The target is an AlpA family transcriptional regulator from Desulfovibrionaceae.

Target sequence: MHVDAYADLEKTLPPILSRTEVPKLTGGLISAGRLANLDCEGKGPRRITLGRKVGYTRADFIAWMRSRGGQSEAEG

Starting antibody Fv, numbered sequentially along each chain: VH: QVQLQESGPGLVKPSQTLSLTCSFSGFSLSTYSNALGWIRQPSGKGLEWLAHIEGDDTIYYNPSLKSRLTISKDTSKNQVSLKITSVTAADTAVYFCAHLDLDVMSFDYWGQGTLVTVSS VL: DIQMTQSTSSLSASVGDRVTITCRASQSINNNLNWYQQKPGKAVKLLIYDASNLESGVPSRFSGSGSGTDYTLTISSLQQEDFATYFCQQVHGQITTFGQGTKLEIK

Predicted structure:
């Protein structure tokens, strides 16, 4: 519980992440489609939009990953 | 500029495997921003989603059909394939491939469809 | 799975009419709904995404509205080219489903 699994990720992410680039930026931890589904259900990170494009600030995305992910969590 | 073309066997006998190919242009499935899905329509009936595959190789199947479906891509050929095993007359339909916009989860470009008839 | 019901399978109308087509979800889908148009011999066309957003190139006479479980597609002044079958689609969960379609026919 003391390991910050996302510290290295925070150093490499751009200030704004496009939803469709998230899989590349996270080494495949979450697909664009899965993230879209979570967003539809109100369970995703706080979103920003530009036209039909969806994105996230780095801070909101990392905070969301930390709140969602315990390293022992397995939920469907 | 986005174009999709389905090709398939036309006629398949019961219990055989139906193989479909979608050839596409105007986008790449080697990037994470694009996805491609298969939808079918039996004559005089509605649309049924079958599967889709994303640029990062994530795959989703219609669970009512999942045990019989296999979707795959060949990014070097700009093709996606769908196989349906153990076909019956219930699999007779027009089969469409379509581009899926992952930002809004909508099928924004469709092929014209290809008819597959399952008959003895 | 979320079932989508279009209670009217066929609707007759005249050019110039205002037409509404309805779609009901078996549970709330938070405006995660698309509308499509299908004509024989033509590729299926996306009209509306996210319940109310008009797809580029779609005439402004088309509009979408609704919330929760109940959604509508409206054509404000029907044109000859609008006679087609219309499908709703939910994209709320991982498994997407379509309504059974509403065929709009000339009266």
């Amino acid at each position: 519980m003391h390991v910050d699994a996302y510290a290295d990720l925070e150093k490499t992410l751009p200030p704004i992440l496009s939803r469709t680039e998230v899989p590349k930026l996270t080494g495949g931890l979450i697909s664009a489609g899965r993230l879209a589904n979570l967003d539809c259900e109100g369970k995703g990170p706080r979103r920003i939009t530009l036209g039909r494009k969806v994105g996230y600030t780095r801070a909101d995305f990392i905070a969301w990953m930390r709140s969602r992910g315990g390293q022992s969590e397995a939920e469907g | 500029q986005v174009q999709l073309q389905e090709s398939g066997p036309g006629l398949v006998k019961p219990s055989q495997t139906l193989s479909l190919t979608c050839s596409f242009s105007g986008f790449s499935l080697s990037t994470y921003s694009n996805a491609l899905g298969w939808i079918r329509q039996p004559s005089g009936k509605g649309l049924e989603w079958l599967a889709h595959i994303e640029g990062d190789d994530t795959i989703y199947y219609n669970p009512s059909l999942k045990s019989r479906l296999t979707i795959s891509k060949d990014t070097s050929k700009n093709q996606v394939s769908l196989k349906i095993t153990s076909v019956t007359a219930a699999d007779t339909a027009v089969y469409f491939c379509a581009h899926l916009d992952l930002d809004v989860m909508s099928f924004d470009y469709w092929g014209q469809g290809t008819l597959v008839t399952v008959s003895s | 799975d979320i079932q989508m019901t279009q209670s009217t399978s066929s609707l007759s109308a005249s050019v110039g009419d205002r037409v509404t087509i309805t779609c009901r979800a078996s549970q709330s889908i938070n405006n995660n709904l698309n509308w499509y148009q299908q004509k024989p011999g033509k590729a299926v066309k996306l009209l509306i995404y996210d319940a109310s957003n008009l797809e580029s190139g779609v005439p402004s006479r088309f509009s979408g509205s609704g919330s929760g479980t109940d959604y509508t597609l409206t054509i404000s002044s029907l044109q000859q080219e609008d006679f087609a079958t219309y499908f709703c689609q939910q994209v709320h969960g991982q498994i997407t489903t379509f309504g059974q379609g509403t065929k709009l026919e000339i009266k």

All structures and effects on binding described here were computed, not measured.

## Mutant 1: CDR-H2 and CDR-H3

VH Glu54→Arg + VH Leu102→Met replaced a glutamate hydrogen-bonded to the target's Gly33 backbone and a leucine that touched target Ala32 and bonded through its backbone to target Arg19. What this mutant did to predicted binding, relative to the start, was reduce it. No reliable pose emerged to show which mutation was responsible.

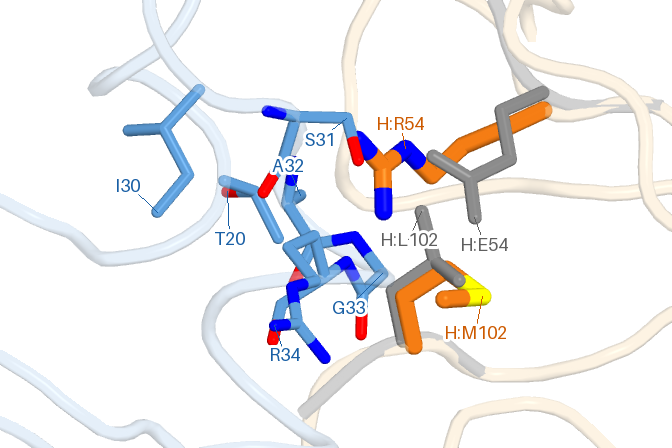
VH Glu54→Arg + VH Leu102→Met overlaid on the earlier pose near target Ala32 and Gly33, with old side chains gray, new ones orange and target residues blue. Here and below, any dashes link polar atoms that lie close in one sampled model; the text goes by what most predictions agree on, which may be fewer bonds.

## Mutant 2: CDR-H1

VH Tyr32→Gln removed a ring lying against target Pro23 and Lys24. In this model, it appeared to leave the antibody no better or worse at binding. Glutamine kept only the Pro23 contact, suggesting that Lys24 contributed little. The start remained the current lead.

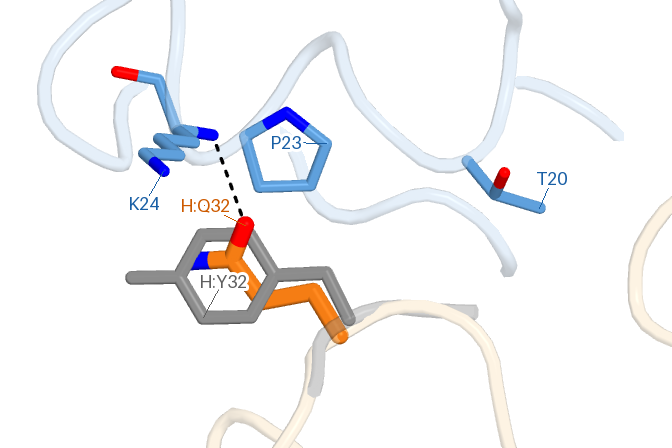
VH Tyr32→Gln beside target Pro23 and Lys24.

## Mutant 3: VL framework

VL Tyr49→Gln changed a framework residue resting against target Arg52. As I read it, this was a loss for predicted binding. The new pose was uncertain, but an aromatic ring probably supported arginine's flat, charged end better than a flexible amide could.

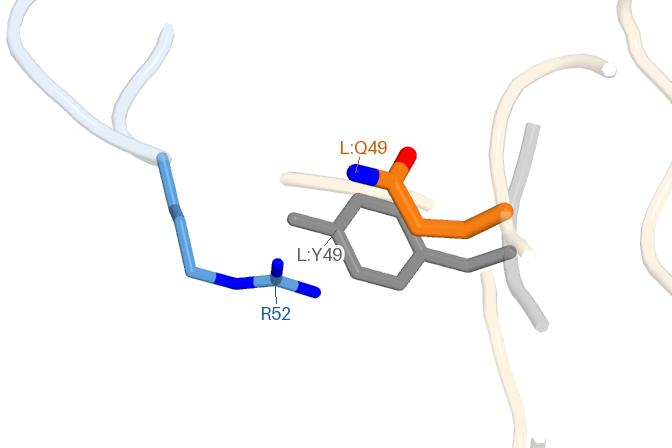
VL Tyr49→Gln beside target Arg52.

## Mutant 4: Two VH loops

In VH Asp56→Val + VH Met105→Ser + VH Asp108→Trp, the methionine had sat against target Ala36. VH Asp56 had only grazed target Pro23 and Ser31, and VH Asp108 target Arg52. The effect on predicted binding was to reduce it. Serine may have given up useful hydrophobic contact, though without a dependable pose I could not apportion the loss.

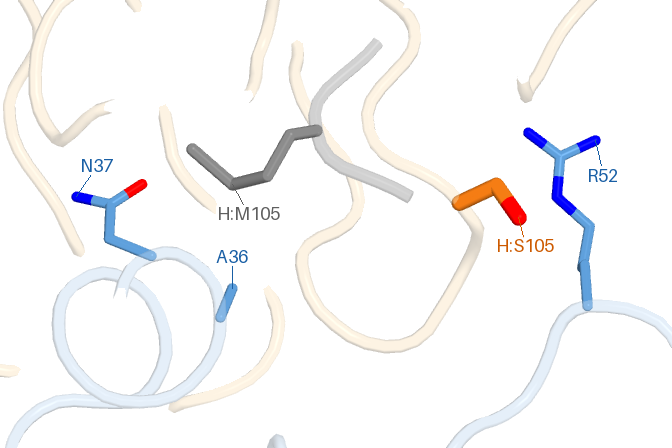
VH Met105→Ser overlaid on the earlier pose near target Ala36 and Asn37.

## Mutant 5: CDR-H3

VH Asp101→Glu lengthened an acid salt-bridged to target Arg52. In the model, this appeared to leave the antibody worse at binding. The complex could not be placed reliably, but since the charge was unchanged, the carboxylate's reach probably mattered.

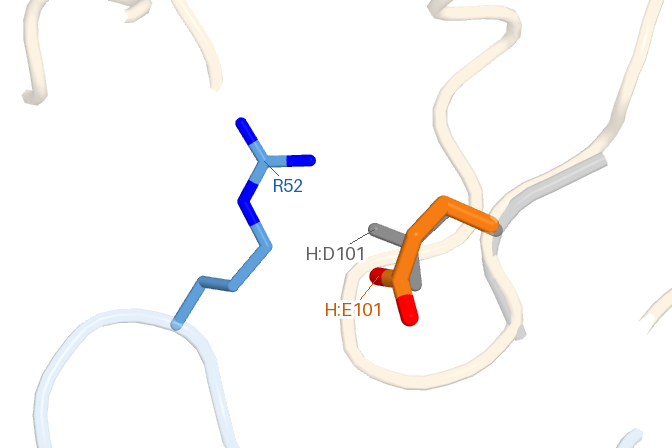
VH Asp101→Glu beside target Arg52.

## Mutant 6: CDR-H1 and CDR-H3

VH Ser33→Ala + VH Met105→Leu changed residues touching target Thr20 and Ala36, respectively. To my eye, the pair was a gain for predicted binding, and it became the current lead. Alanine only brushed Thr20, while leucine met both Ala36 and Asn37 of the target. A branched, less flexible hydrophobe may have suited that helix, although neither mutation was tested alone.

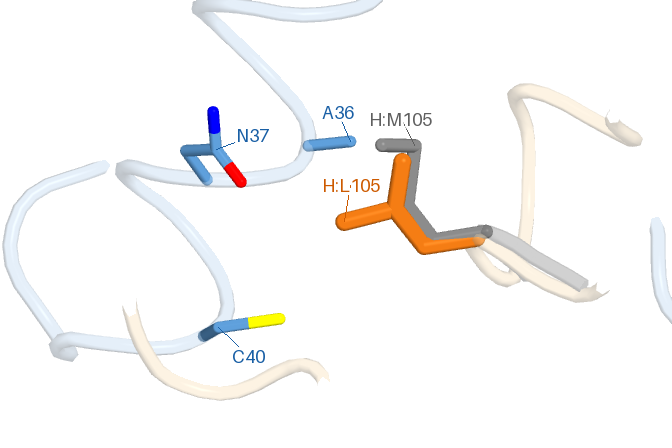
VH Met105→Leu beside target Ala36, Asn37 and Cys40.

## Mutant 7: Three loops

VH Ala33→Ser + VL Asn32→His + VL Asp50→Tyr restored the serine near target Thr20 and replaced an asparagine that nestled against target Cys40 and hydrogen-bonded to its backbone. VL Asp50 had no steady partner. What the trio did to computed binding was weaken it.

Serine regained Thr20, histidine bonded to target Asp39 while still touching Cys40, and tyrosine reached target Arg47. Other VL hydrogen bonds appeared, but VH lost contacts with target Lys24, Ser31 and Gly33. The VL gains may have come at the expense of VH's fit.

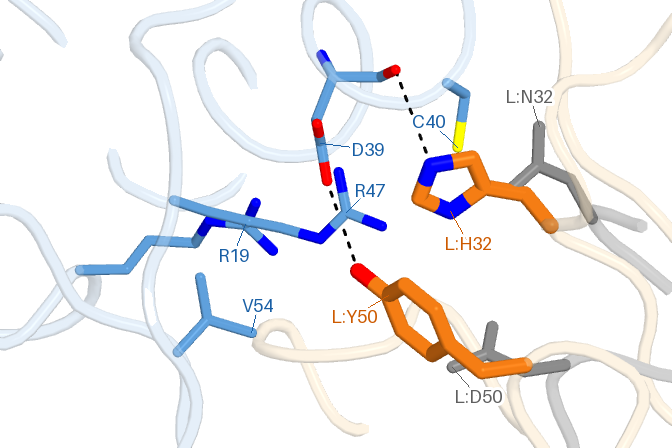
VL Asn32→His + VL Asp50→Tyr near target Asp39, Cys40 and Arg47.

## Mutant 8: CDR-L1

VL Asn32→Ile put a hydrophobe in place of the amide bonded to target Cys40. In this model, the antibody appeared far worse at binding. No trustworthy pose resulted, but isoleucine's side chain cannot hydrogen-bond, which was a likely cause.

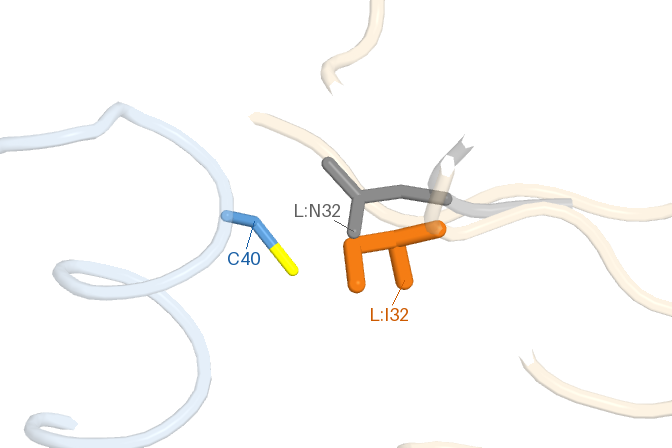
VL Asn32→Ile beside target Cys40.

## Mutant 9: Both CDR3 loops

VH Leu102→Met + VH Asp103→Gly + VL His92→Ala changed the leucine on target Ala32, a well-connected aspartate, and a histidine bonded to the target's Cys40 backbone. The aspartate had salt-bridged target Lys53, bonded to the target's Val54 backbone, and held target Arg19 through its own backbone. I saw this as a large loss for predicted binding. The new contacts were unresolved; I suspected the missing aspartate, but could not isolate it.

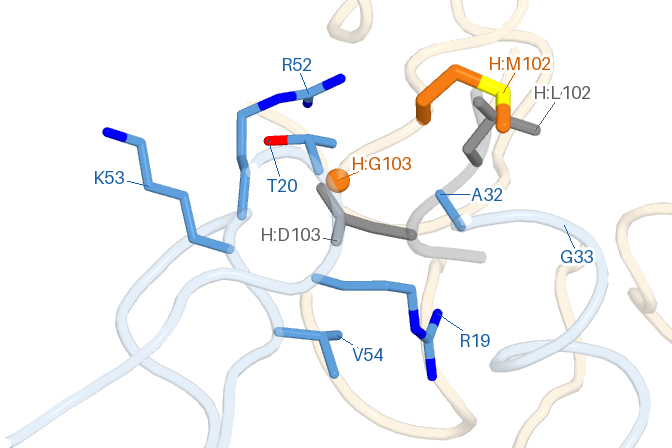
VH Leu102→Met + VH Asp103→Gly near target Arg19, Ala32 and Lys53.

## Mutant 10: CDR-H3 and CDR-L2

VH Leu102→Met + VL Glu55→Trp altered the same leucine and a glutamate salt-bridged to target Arg52. What this did to predicted binding was cut it sharply. The pose was unreliable. Trading an acid for a bulky neutral ring plausibly hurt, though the methionine could also have contributed.

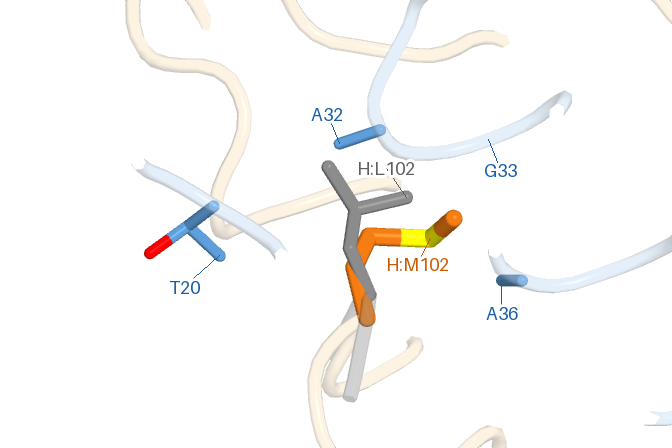
VH Leu102→Met near target Thr20 and Ala32.

## Mutant 11: Two acids

VH Asp103→Met + VL Glu55→Tyr replaced charged partners of target Lys53 and Arg52. The modelled antibody appeared far worse at binding. It had no well-defined placement, perhaps because neither neutral replacement could balance those adjacent positive charges.

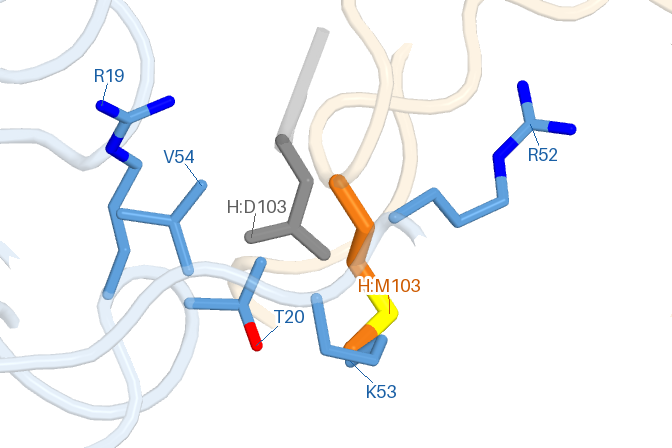
VH Asp103→Met overlaid on the earlier pose near target Arg19, Lys53 and Val54.

## Mutant 12: CDR-L1

VL Asn32→Asp swapped the amide at target Cys40 for a similarly shaped acid. I read this as a large loss for computed binding. The geometry was uncertain, but aspartate, like isoleucine, lacks a side-chain donor for a backbone carbonyl, which would explain both results.

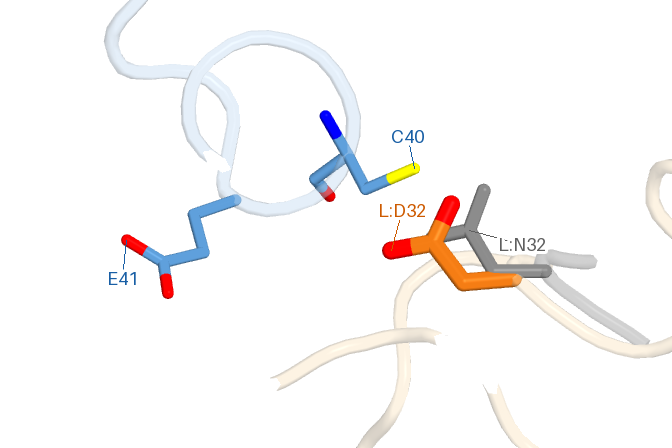
VL Asn32→Asp beside target Cys40 and Glu41.

## Mutant 13: Three loops

VH Asp101→Glu + VL Glu55→Tyr + VL Gln94→Leu changed both acids bridging target Arg52 and a glutamine skimming target Arg34 and Asn37. Their effect on predicted binding was to reduce it greatly. There was no credible pose to inspect, but disturbing two partners of one arginine seemed the likeliest reason.

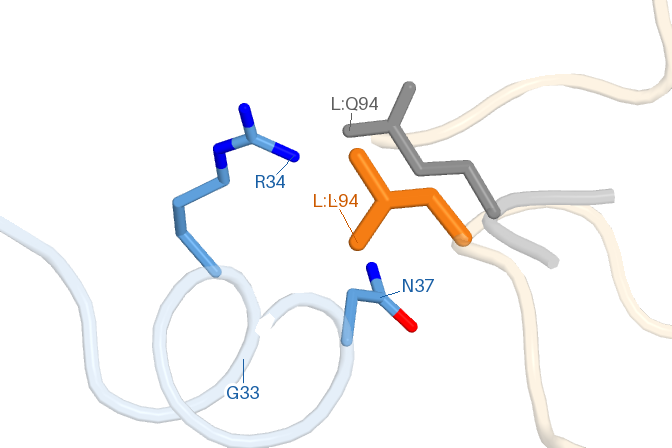
VL Gln94→Leu overlaid on the earlier pose near target Arg34 and Asn37.

## Mutant 14: CDR-H1

VH Tyr32→Phe took the hydroxyl off the ring against target Pro23 and Lys24. In this model, binding appeared essentially unchanged, and the mutation was not kept. Both contacts survived, so the hydroxyl seemed dispensable.

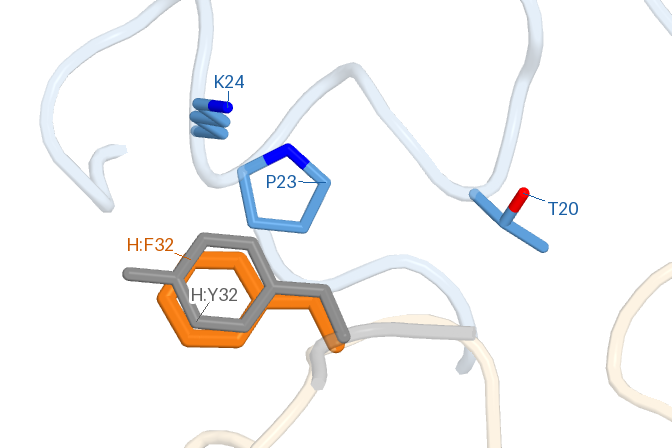
VH Tyr32→Phe beside target Pro23 and Lys24.

## Mutant 15: CDR-H2

VH Tyr60→Asp replaced a tyrosine hydrogen-bonded to target Ser31 and the target's Arg34 backbone. The way I saw it, this was a gain for predicted binding, and it joined the current lead. Aspartate formed a salt bridge with Arg34, while VH Glu54 picked up Ser31 and VL Gln94 settled against Arg34. Pairing the arginine's charge was apparently worth more than bonding to its backbone.

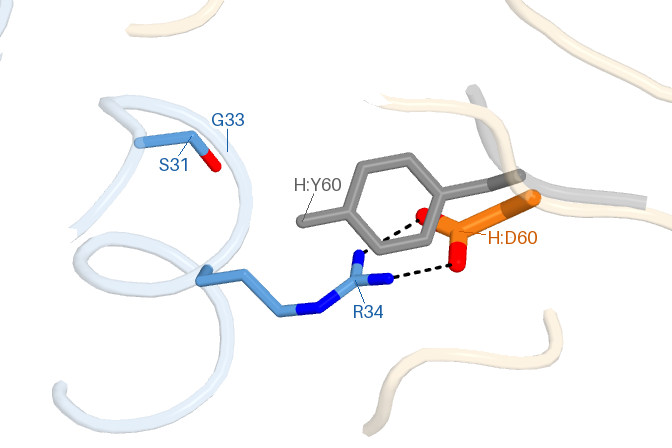
VH Tyr60→Asp beside target Ser31 and Arg34.

## Mutant 16: CDR-H3

VH Asp108→Trp enlarged a residue in only glancing contact with target Arg52. What it did to predicted binding, relative to the current lead, was reduce it. Tryptophan lay against Arg52, but the VH Asp60 salt bridge vanished, along with both contacts gained with it. The bulk may have shifted the antibody, and an acid near Arg52 was also gone.

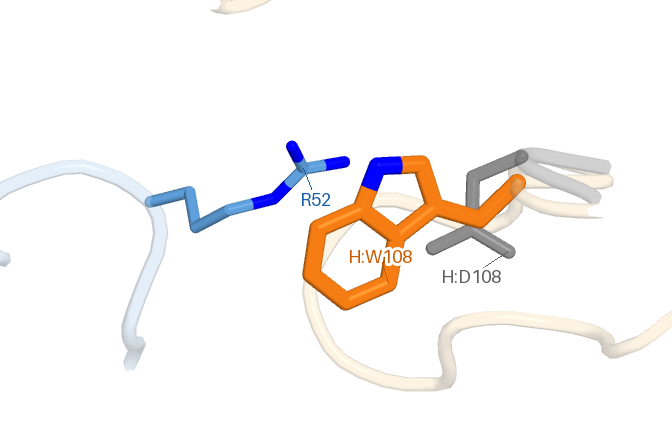
VH Asp108→Trp beside target Arg52.

## Mutant 17: Both CDR3 loops

VH Asp103→Trp + VL His92→Asn replaced the aspartate engaging target Arg19, Lys53 and Val54, and the histidine contacting target Cys40 and Glu41. In the model, the pair appeared to leave binding far worse. The pose was indeterminate, but the result fitted a need for a small acid at VH 103, without clearing the other mutation.

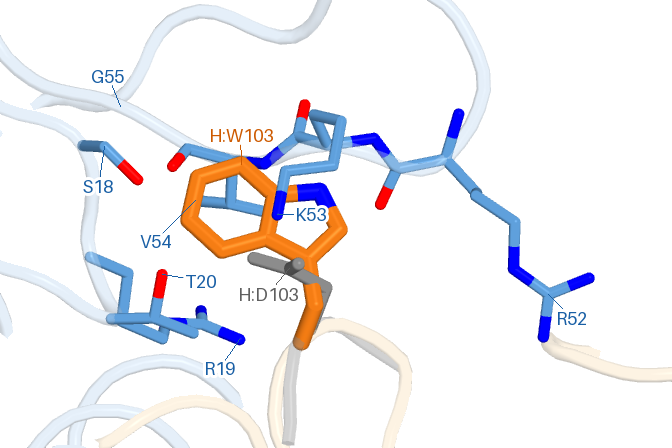
VH Asp103→Trp overlaid on the earlier pose near target Arg19, Lys53 and Val54.

## Mutant 18: Three loops

In VH Thr31→Asp + VH Val104→Thr + VL Gly93→Arg, the original threonine had no stable contact, the valine leaned on target Arg52, and the glycine's backbone bonded to target Asn37. As I saw it, this was a gain for predicted binding, and all three were kept.

Arginine lay against target Glu41 and formed a salt bridge with it. VH Asp31 still found no steady partner, and VH Thr104 only grazed target Arg19 and Arg52. VH Asp108 now bridged to Arg52, while VH Glu54 let go of target Ser31 and VL Gln94 of target Arg34. The two new charge pairs were a plausible explanation, but no single mutation could be credited.

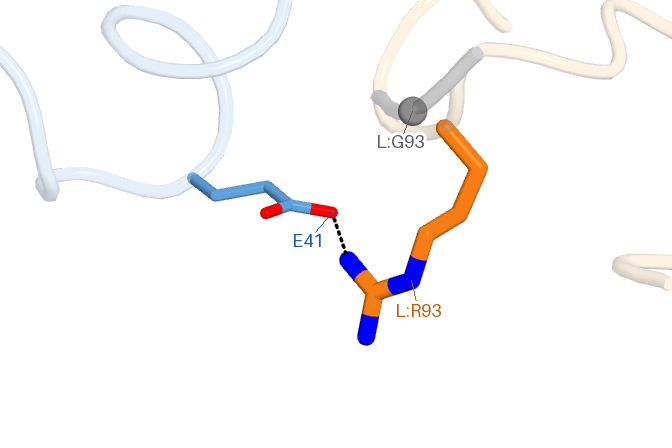
VL Gly93→Arg beside target Glu41.

## What the predictions favor

Mutant 18 was the best overall, with predicted binding far better than the start's. It carried VH Thr31→Asp + VH Ser33→Ala + VH Tyr60→Asp + VH Val104→Thr + VH Met105→Leu + VL Gly93→Arg.

Final sequence: VH: QVQLQESGPGLVKPSQTLSLTCSFSGFSLSDYANALGWIRQPSGKGLEWLAHIEGDDTIDYNPSLKSRLTISKDTSKNQVSLKITSVTAADTAVYFCAHLDLDTLSFDYWGQGTLVTVSS VL: DIQMTQSTSSLSASVGDRVTITCRASQSINNNLNWYQQKPGKAVKLLIYDASNLESGVPSRFSGSGSGTDYTLTISSLQQEDFATYFCQQVHRQITTFGQGTKLEIK

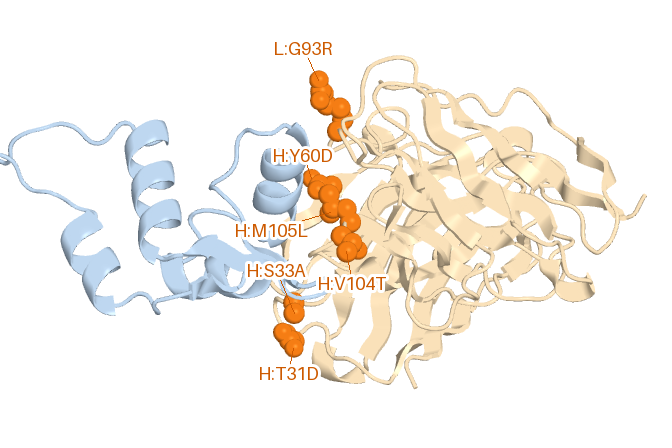
The final complex, with the target pale blue, the antibody pale orange and side chains that differ from the start as orange spheres.

The predictions favor acids facing the target's basic residues. Target Arg52 was surrounded by VH Asp101, VH Asp108 and VL Glu55, with the VL Tyr49 ring alongside, while VH Asp103 paired with target Lys53 and VH Asp60 with target Arg34. At target Cys40, they favor the amide of VL Asn32. Arginine at VL 93 facing target Glu41 and leucine at VH 105 on target Ala36 also look suitable, though the evidence for these, as for VH Asp103 and VL Glu55, came only from combined mutations.

VH 32 tolerated both glutamine and phenylalanine. The predictions argue against neutralizing the acids around target Arg52 and Lys53, lengthening VH Asp101, putting tryptophan at VH 108, or giving up the ring at VL 49 or the hydrogen-bond donor at VL 32.